User: Here is my target, an Asp23/Gls24 family envelope stress response protein from Bacillaceae: MALKMRRSVVGMVRKSLENGSLYIKNDVLAMIASICAEETEGVTIVSGLKDGVSSILHRNFHKNGITVIEEEEGIALEVKIAVEYGLEIKKTCERLQQAILHEIKSMTDISVSSLTIKVEGLTNSKVLVTN

My starting antibody Fv: VH: DVQLQESGPSLVKPSQTLSLTCSVTGDSVADDGWSWIRKFPGNRLEYMGFVNEEGQIYYNPSLKSRISITRDTSKNQYYLDLNSVTTEDTATYYCANILSDYWGQGTLVTVSA VL: DIVLTQSPATLSVTPGNSVSLSCRASQSVDRYFHWYQQKSHESPRLLIKYISRRASGIPSRFSGSGSGTDFTLSINSVETEDFGMYFCQQTDAGPLTFGGGTKLEIK

The two are predicted to dock like this:
């Protein structure tokens, strides 16, 4: 029989500790993904608005192009990005995906059931060379 | 176990307000969000709206000028008011929690002169 | 509005056989897609949430799949208790919408 979680604690992922419990806000999980994106060459997070009804219905954390979706055992992530013009999009997204999965596992031991990366645009990396 | 039970009139006259109550047992109304869903003759389902645990509201745009969803945590109940009904509002009305894990039995409301 | 179109409207099957029910969305739906069962004289029951996650207590013969605009509910080895109505739902964008339903009936 699955344990029913009160909806008033939704927005946090629970982990058992030897002498109690650990609750991690979805906010923190999104921050880890954001930092990974900032540290990944050629990646810029694309901020977007999510439908307000979906947000209050599911209590998703959506901030700065990152969506954290709670599941019974862990989370799912969606990250919207722009890739620097000229880079290989697939390789760049694979690097980002691996960085996020590694850091969430390393820092929190939370299971990530899926990580979707949406490439929403390109960034222009012009270098102005005079002379 | 969470149980929900709809109550209210089974017959309402056109232009009146349809008022239904959902009584919740096994959970506090304050600890979840709550919705109303109706099923028309012919098996068409319509999501009418919800109120979440923070009091935020969603109403289906087709109903928003006519619908009100409220709750009373001291009675552990929440309510549907649907104003200015017509025969097109004849349906089975269900209460459910916001993520639809739990449903009431449903109550048939007929709008007829 | 996101319109969900279920097909077929009626599906006749002999118990023991497998079936697939289709739901097509008028716009892409991102993850927030669900399936419900409603048997005669009962309330709807959540079967599958988030495309492919079985709800608590749902037998493993039920599975969901799909992405974008095309979604499928599969029932492996239909049992007599499975006959009834099946509805898809999206909760990705307001207004929240259901499909028109597929009736699963005995052949």
């Amino acid at each position: 029989m699955a344990l029913k979680m009160r909806r008033s604690v939704v927005g946090m992922v629970r982990k058992s500790l030897e002498n109690g419990s650990l609750y991690i806000k979805n906010d923190v999980l999104a921050m880890i993904a954001s930092i990974c994106a900032e540290e990944t060459e050629g990646v810029t997070i694309v901020s977007g608005l999510k439908d307000g009804v979906s947000s209050i219905l599911h209590r998703n954390f959506h901030k700065n192009g990152i969506t954290v979706i709670e599941e019974e055992e862990g989370i799912a992530l969606e990250v919207k990005i722009a890739v620097e013009y000229g880079l290989e999009i697939k390789k760049t997204c694979e690097r980002l995906q691996q960085a996020i999965l590694h850091e969430i596992k390393s820092m929190t031991d939370i299971s990530v059931s899926s990580l979707t990366i949406k490439v929403e645009g390109l960034t222009n990396s012009k270098v102005l060379v005079t002379n | 176990d969470v149980q929900l039970q709809e109550s209210g009139p089974s017959l309402v006259k056109p232009s009146q307000t349809l008022s239904l109550t959902c009584s919740v047992t096994g959970d506090s109304v304050a600890d979840d969000g709550w919705s109303w869903i109706r099923k028309f003759p012919g098996n068409r389902l319509e999501y009418m709206g919800f109120v979440n645990e923070e009091g935020q509201i969603y109403y289906n745009p087709s109903l928003k000028s006519r619908i009100s969803i409220t709750r009373d945590t001291s009675k552990n109940q929440y309510y549907l008011d649907l104003n200015s009904v017509t025969t097109e509002d004849t349906a089975t009305y269900y209460c459910a929690n916001i993520l639809s894990d739990y449903w009431g039995q449903g109550t048939l409301v007929t709008v007829s002169a | 509005d996101i319109v969900l179109t279920q097909s077929p409207a009626t599906l006749s099957v002999t118990p023991g056989n497998s079936v697939s029910l289709s739901c097509r969305a008028s716009q892409s739906v991102d993850r927030y897609f669900h399936w419900y069962q409603q048997k005669s004289h009962e309330s709807p029951r959540l079967l599958i949430k988030y495309i492919s996650r079985r709800a608590s207590g749902i037998p493993s013969r039920f599975s969901g799949s799909g992405s974008g605009t095309d979604f499928t509910l599969s029932i492996n080895s239909v049992e007599t208790e499975d006959f009834g109505m099946y509805f898809c739902q999206q909760t990705d964008a307001g207004p929240l919408t259901f499909g028109g339903g597929t009736k699963l009936e005995i052949k």

Where do they meet?

Model: The structures are model-generated, and all binding effects are predicted from them rather than measured. Numbering is sequential within each chain; HC and LC mark the antibody's heavy and light chains.

HC Phe50 covers a hydrophobic patch formed by target Val53, Ile56 and Leu57. Salt bridges surround it, including HC Glu53 to target Arg59 and LC Asp92 to target Lys50.

User: Does the antibody bind better with HC I57K and LC R53H?

Model: Yes, it is predicted to bind better, and this candidate becomes the parent sequence. LC Arg53 forms a salt bridge with target Glu71; histidine hydrogen-bonds there instead and rests against target Ile69. HC residue 57 only grazes target Ile56 either way. The ring may suit this partly hydrophobic spot, but the pose also shifts, and neither edit is isolated.

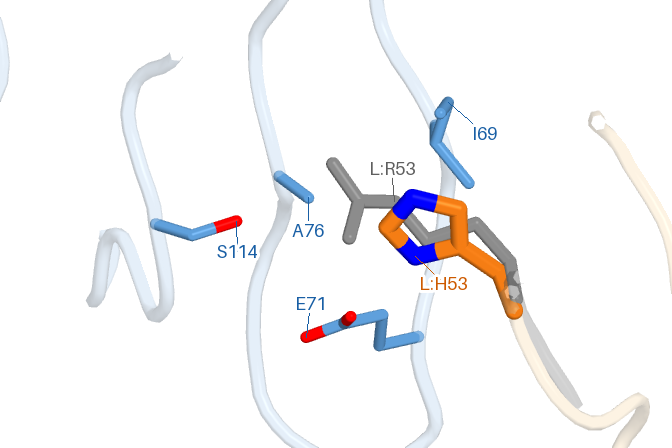
LC R53H near target Ile69 and Glu71, with the old binder overlaid on the new pose, the old side chain gray, the new orange and target residues blue. These views use one predicted model apiece and draw its polar contacts as dashes; the description keeps to bonds found in a majority of the models.

User: Which direction does affinity move with LC V29L and G94R?

Model: Sharply downward in the prediction. In the parent sequence, LC Val29 brushes target Lys50, and the LC Gly94 backbone hydrogen-bonds to target Asp51. Larger side chains may crowd these loops, but there is no reliable pose to check.

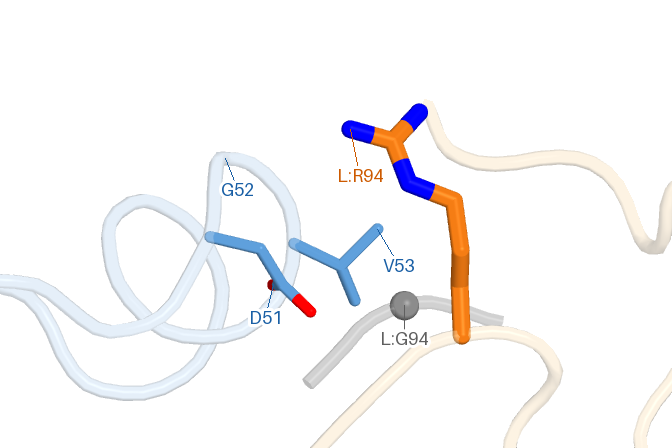
LC G94R beside target Asp51, Gly52 and Val53.

User: Are HC E54D, HC Y58L and LC R31M tolerated without loss of affinity?

Model: No, predicted affinity is lost. The edits remove the charges pairing HC Glu54 with target Arg59 and LC Arg31 with target Glu78, plus the HC Tyr58 ring against target Val53. Any could matter; the new contacts are uncertain.

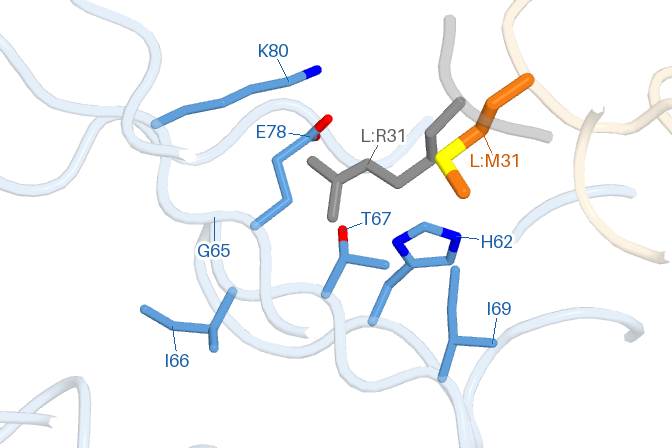
LC R31M near target Thr67, Glu78 and Lys80.

User: What happens to binding if we go with HC D27N, HC F50Y and LC V29F?

Model: Modelled binding gets weaker. HC Asp27 has no steady partner in the parent sequence, LC Val29 is marginal, and HC Phe50 lies against target Ile56 and Leu57. A hydroxyl may suit that greasy patch poorly, though the candidate cannot be placed confidently.

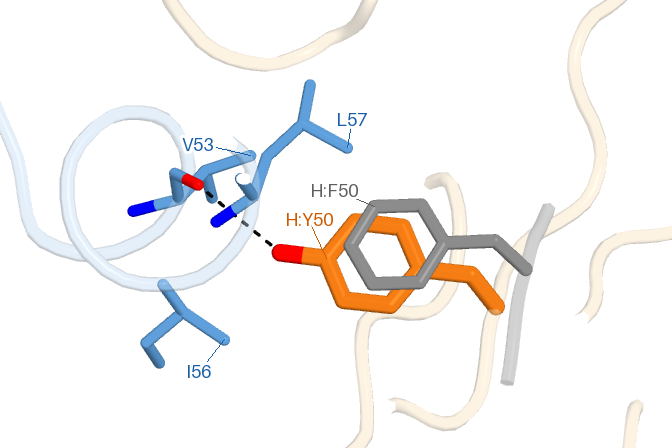
HC F50Y by target Val53, Ile56 and Leu57.

User: I only have budget for improvements. Does LC D30E with R31N and Y32I qualify?

Model: It doesn't; predicted binding goes down. LC Glu30 keeps the salt bridge to target Lys80, loses the one to Lys118 and approaches the like-charged target Glu120. LC Asn31 reduces a salt bridge with target Glu78 to a hydrogen bond. LC Ile32 still touches target His58 but trades Leu49 for His62. Poorer charge pairing may contribute.

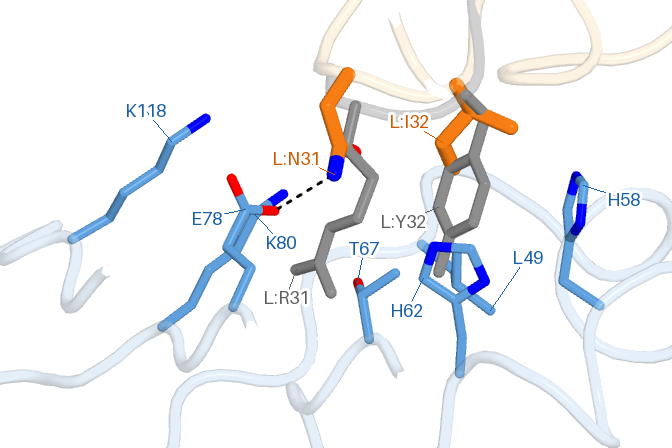
LC R31N and Y32I among target Leu49, His58, His62 and Glu78.

User: Does it bind better with HC E53D, G55L and L99Q?

Model: Yes, better by prediction, so all three enter the parent sequence. HC Leu99 touches target Val10, whereas glutamine meets target Phe61 and hydrogen-bonds to the target Leu57 backbone. HC Asp53 keeps the bridge to target Arg59, and HC residue 55 has no steady contact either way. Glutamine plausibly helps, although HC Asn52 and Ile98 lose contacts.

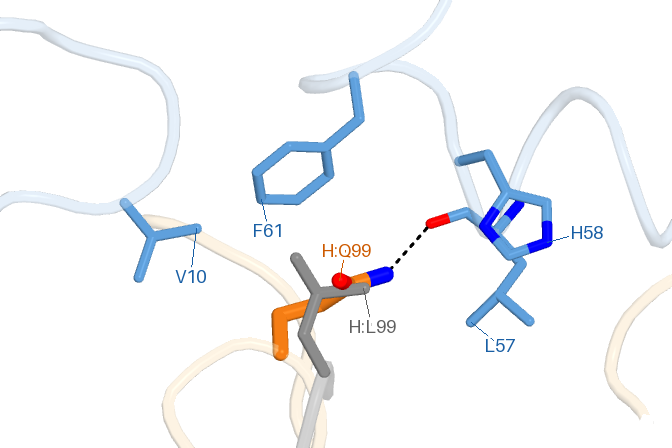
HC L99Q near target Val10, Leu57 and Phe61.

User: Which way does affinity move with HC D27S, HC D32S and LC R31V?

Model: Computed affinity moves steeply downward. Beforehand, HC Asp27 lacks a steady partner, HC Asp32 touches target Val10, and LC Arg31 pairs with target Glu78. Valine cannot keep that salt bridge, a possible cause, but the new arrangement is unresolved.

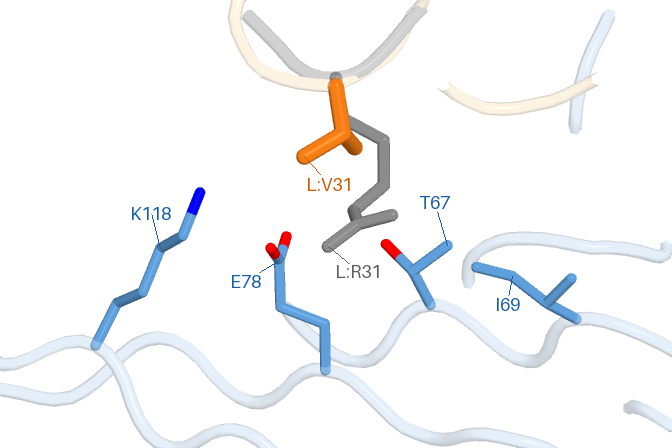
LC R31V near target Thr67, Glu78 and Lys118.

User: Are HC D32I, I98L and D101E tolerated without loss of affinity?

Model: Yes, and predicted affinity even improves greatly, making this the parent sequence. Where HC Asp32 touches target Val10, isoleucine also reaches target Asn60 and Phe61. HC Leu98 settles against target Leu57, which isoleucine only skims. HC residue 101 still has no steady contact. HC Asn52 regains its hydrogen bond to the target backbone while HC Gln99 loses its own. Better hydrophobic packing is the likely explanation.

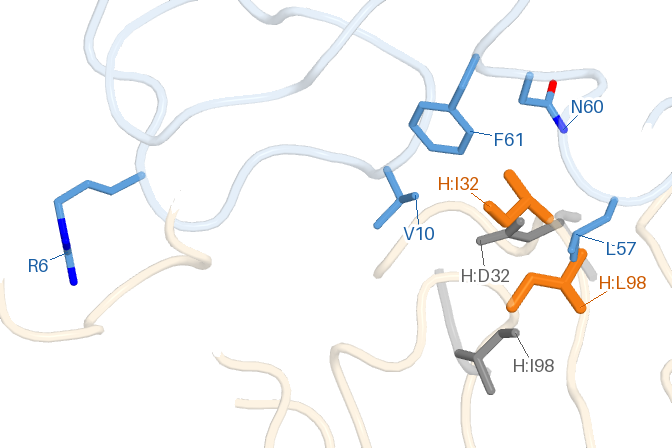
HC D32I and I98L with target Val10, Leu57, Asn60 and Phe61.

User: What happens if we go with LC T91V and D92S?

Model: Predicted binding gets much weaker. Valine lacks the LC Thr91 hydroxyl that hydrogen-bonds to target His58, and serine loses the LC Asp92 salt bridge and packing with target Lys50. Both positions keep their backbone hydrogen bonds, suggesting that the side chains matter, though contacts elsewhere disappear too.

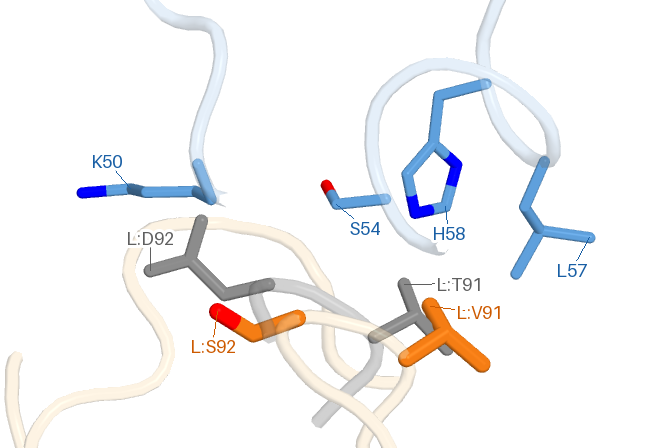
LC T91V and D92S beside target Lys50, Ser54, Leu57 and His58.

User: My budget only covers better binders. Does HC I32D with LC H53R qualify?

Model: It doesn't; modelled binding drops sharply. HC Asp32 exchanges packing against target Val10, Asn60 and Phe61 for a salt bridge with target Arg7. LC Arg53 turns the hydrogen bond with target Glu71 into a salt bridge, while LC Tyr32 loses hydrogen bonds to target His62 and Thr67. The added charge pairs apparently cannot repay those losses.

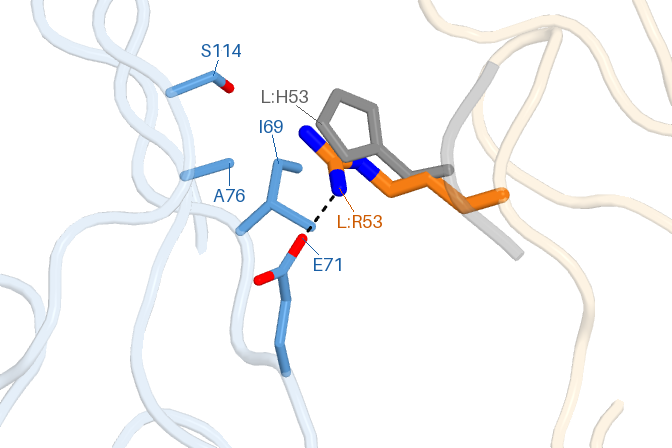
LC H53R near target Ile69 and Glu71.

User: Does it bind better with HC D53H and LC D92W?

Model: No, it is predicted to bind far worse. HC His53 loses the salt bridge to target Arg59 and finds no steady replacement. LC Trp92 still lies against target Lys50 but cannot pair with its charge. Both basic target residues seem to favor acidic partners.

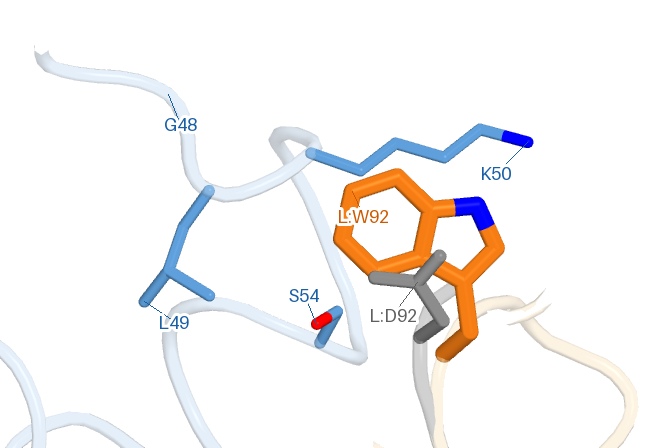
LC D92W beside target Leu49, Lys50 and Ser54.

User: Which direction does affinity move with HC D53T, LC D92E and LC L96G?

Model: Far downward, by prediction. Threonine removes an acid facing target Arg59, and glycine removes the side chain covering target Val53 and Leu57. Glutamate retains the charge that pairs with target Lys50 but is longer. Without a trustworthy pose, the cause stays open.

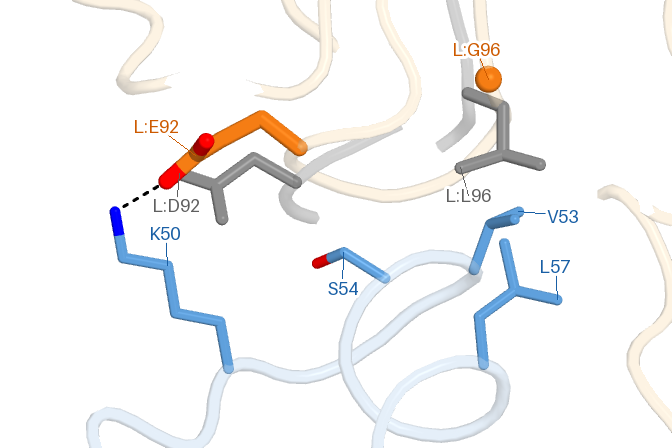
LC D92E and L96G with target Lys50, Val53 and Leu57.

User: Are HC I32D, HC E101D and LC H53R tolerated?

Model: No, much of the predicted affinity is lost. The candidate's contacts are uncertain, but it replaces HC Ile32 at target Val10 and Phe61, and LC His53 at target Ile69 and Glu71. That pair of edits already does badly without changing HC Glu101, which has no steady partner in the parent sequence.

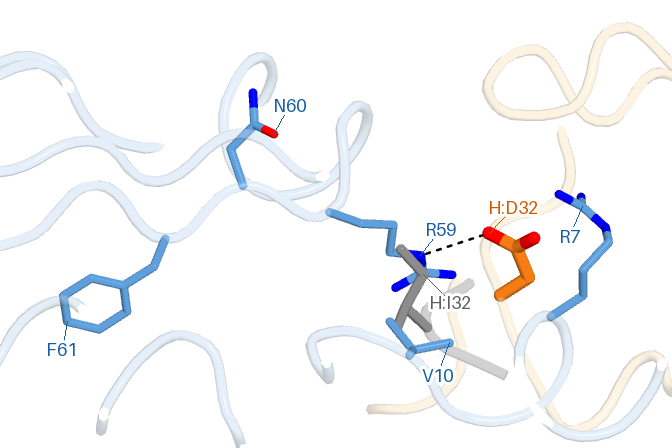
HC I32D near target Arg7, Val10, Asn60 and Phe61.

User: What happens to binding with HC Q56E, LC R31K and LC H53R?

Model: It is expected to get much weaker. HC Glu56 stays against target Ile56 and adds a bridge to Arg59, LC Lys31 keeps the bridge to target Glu78, and LC Arg53 gains one to target Glu71. Those contacts don't explain the drop. Possible causes are LC Lys31 approaching the positive target Lys80, and contacts lost by HC Asn52, HC Glu54 and LC Ser28.

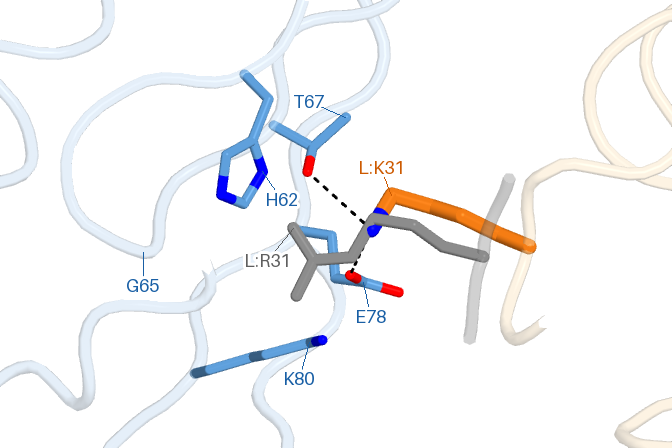
LC R31K near target Thr67, Glu78 and Lys80.

User: Which candidate is best overall?

Model: The current parent sequence, predicted to bind far better than the start. It carries HC D32I, E53D, G55L, I57K, I98L, L99Q and D101E, plus LC R53H: VH: DVQLQESGPSLVKPSQTLSLTCSVTGDSVADIGWSWIRKFPGNRLEYMGFVNDELQKYYNPSLKSRISITRDTSKNQYYLDLNSVTTEDTATYYCANLQSEYWGQGTLVTVSA VL: DIVLTQSPATLSVTPGNSVSLSCRASQSVDRYFHWYQQKSHESPRLLIKYISHRASGIPSRFSGSGSGTDFTLSINSVETEDFGMYFCQQTDAGPLTFGGGTKLEIK

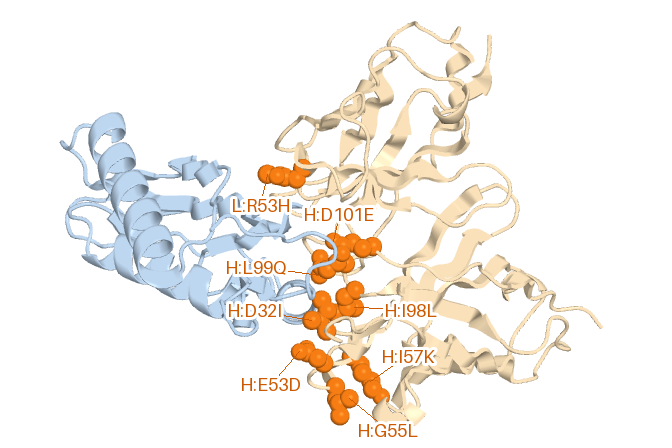
The final complex, with the target pale blue, the antibody pale orange and side chains differing from the start as orange spheres.

User: What does this target want from a binder?

Model: The predictions favor hydrophobic side chains at the center: HC Phe50, HC Leu98 and LC Leu96 around target Leu57, and HC Ile32 against target Val10 and Phe61, alongside HC Gln99.

Around that, they favor acids at HC 53 and 54 for target Arg59, LC Asp92 for target Lys50, and LC Arg31 for target Glu78. LC Thr91 offers a hydroxyl to target His58, and LC His53 a polar ring to target Ile69 and Glu71.

They discourage removing those charges, enlarging LC Val29 or Gly94, and trading packing for extra salt bridges. Because every candidate combines edits, each single-position preference remains an inference.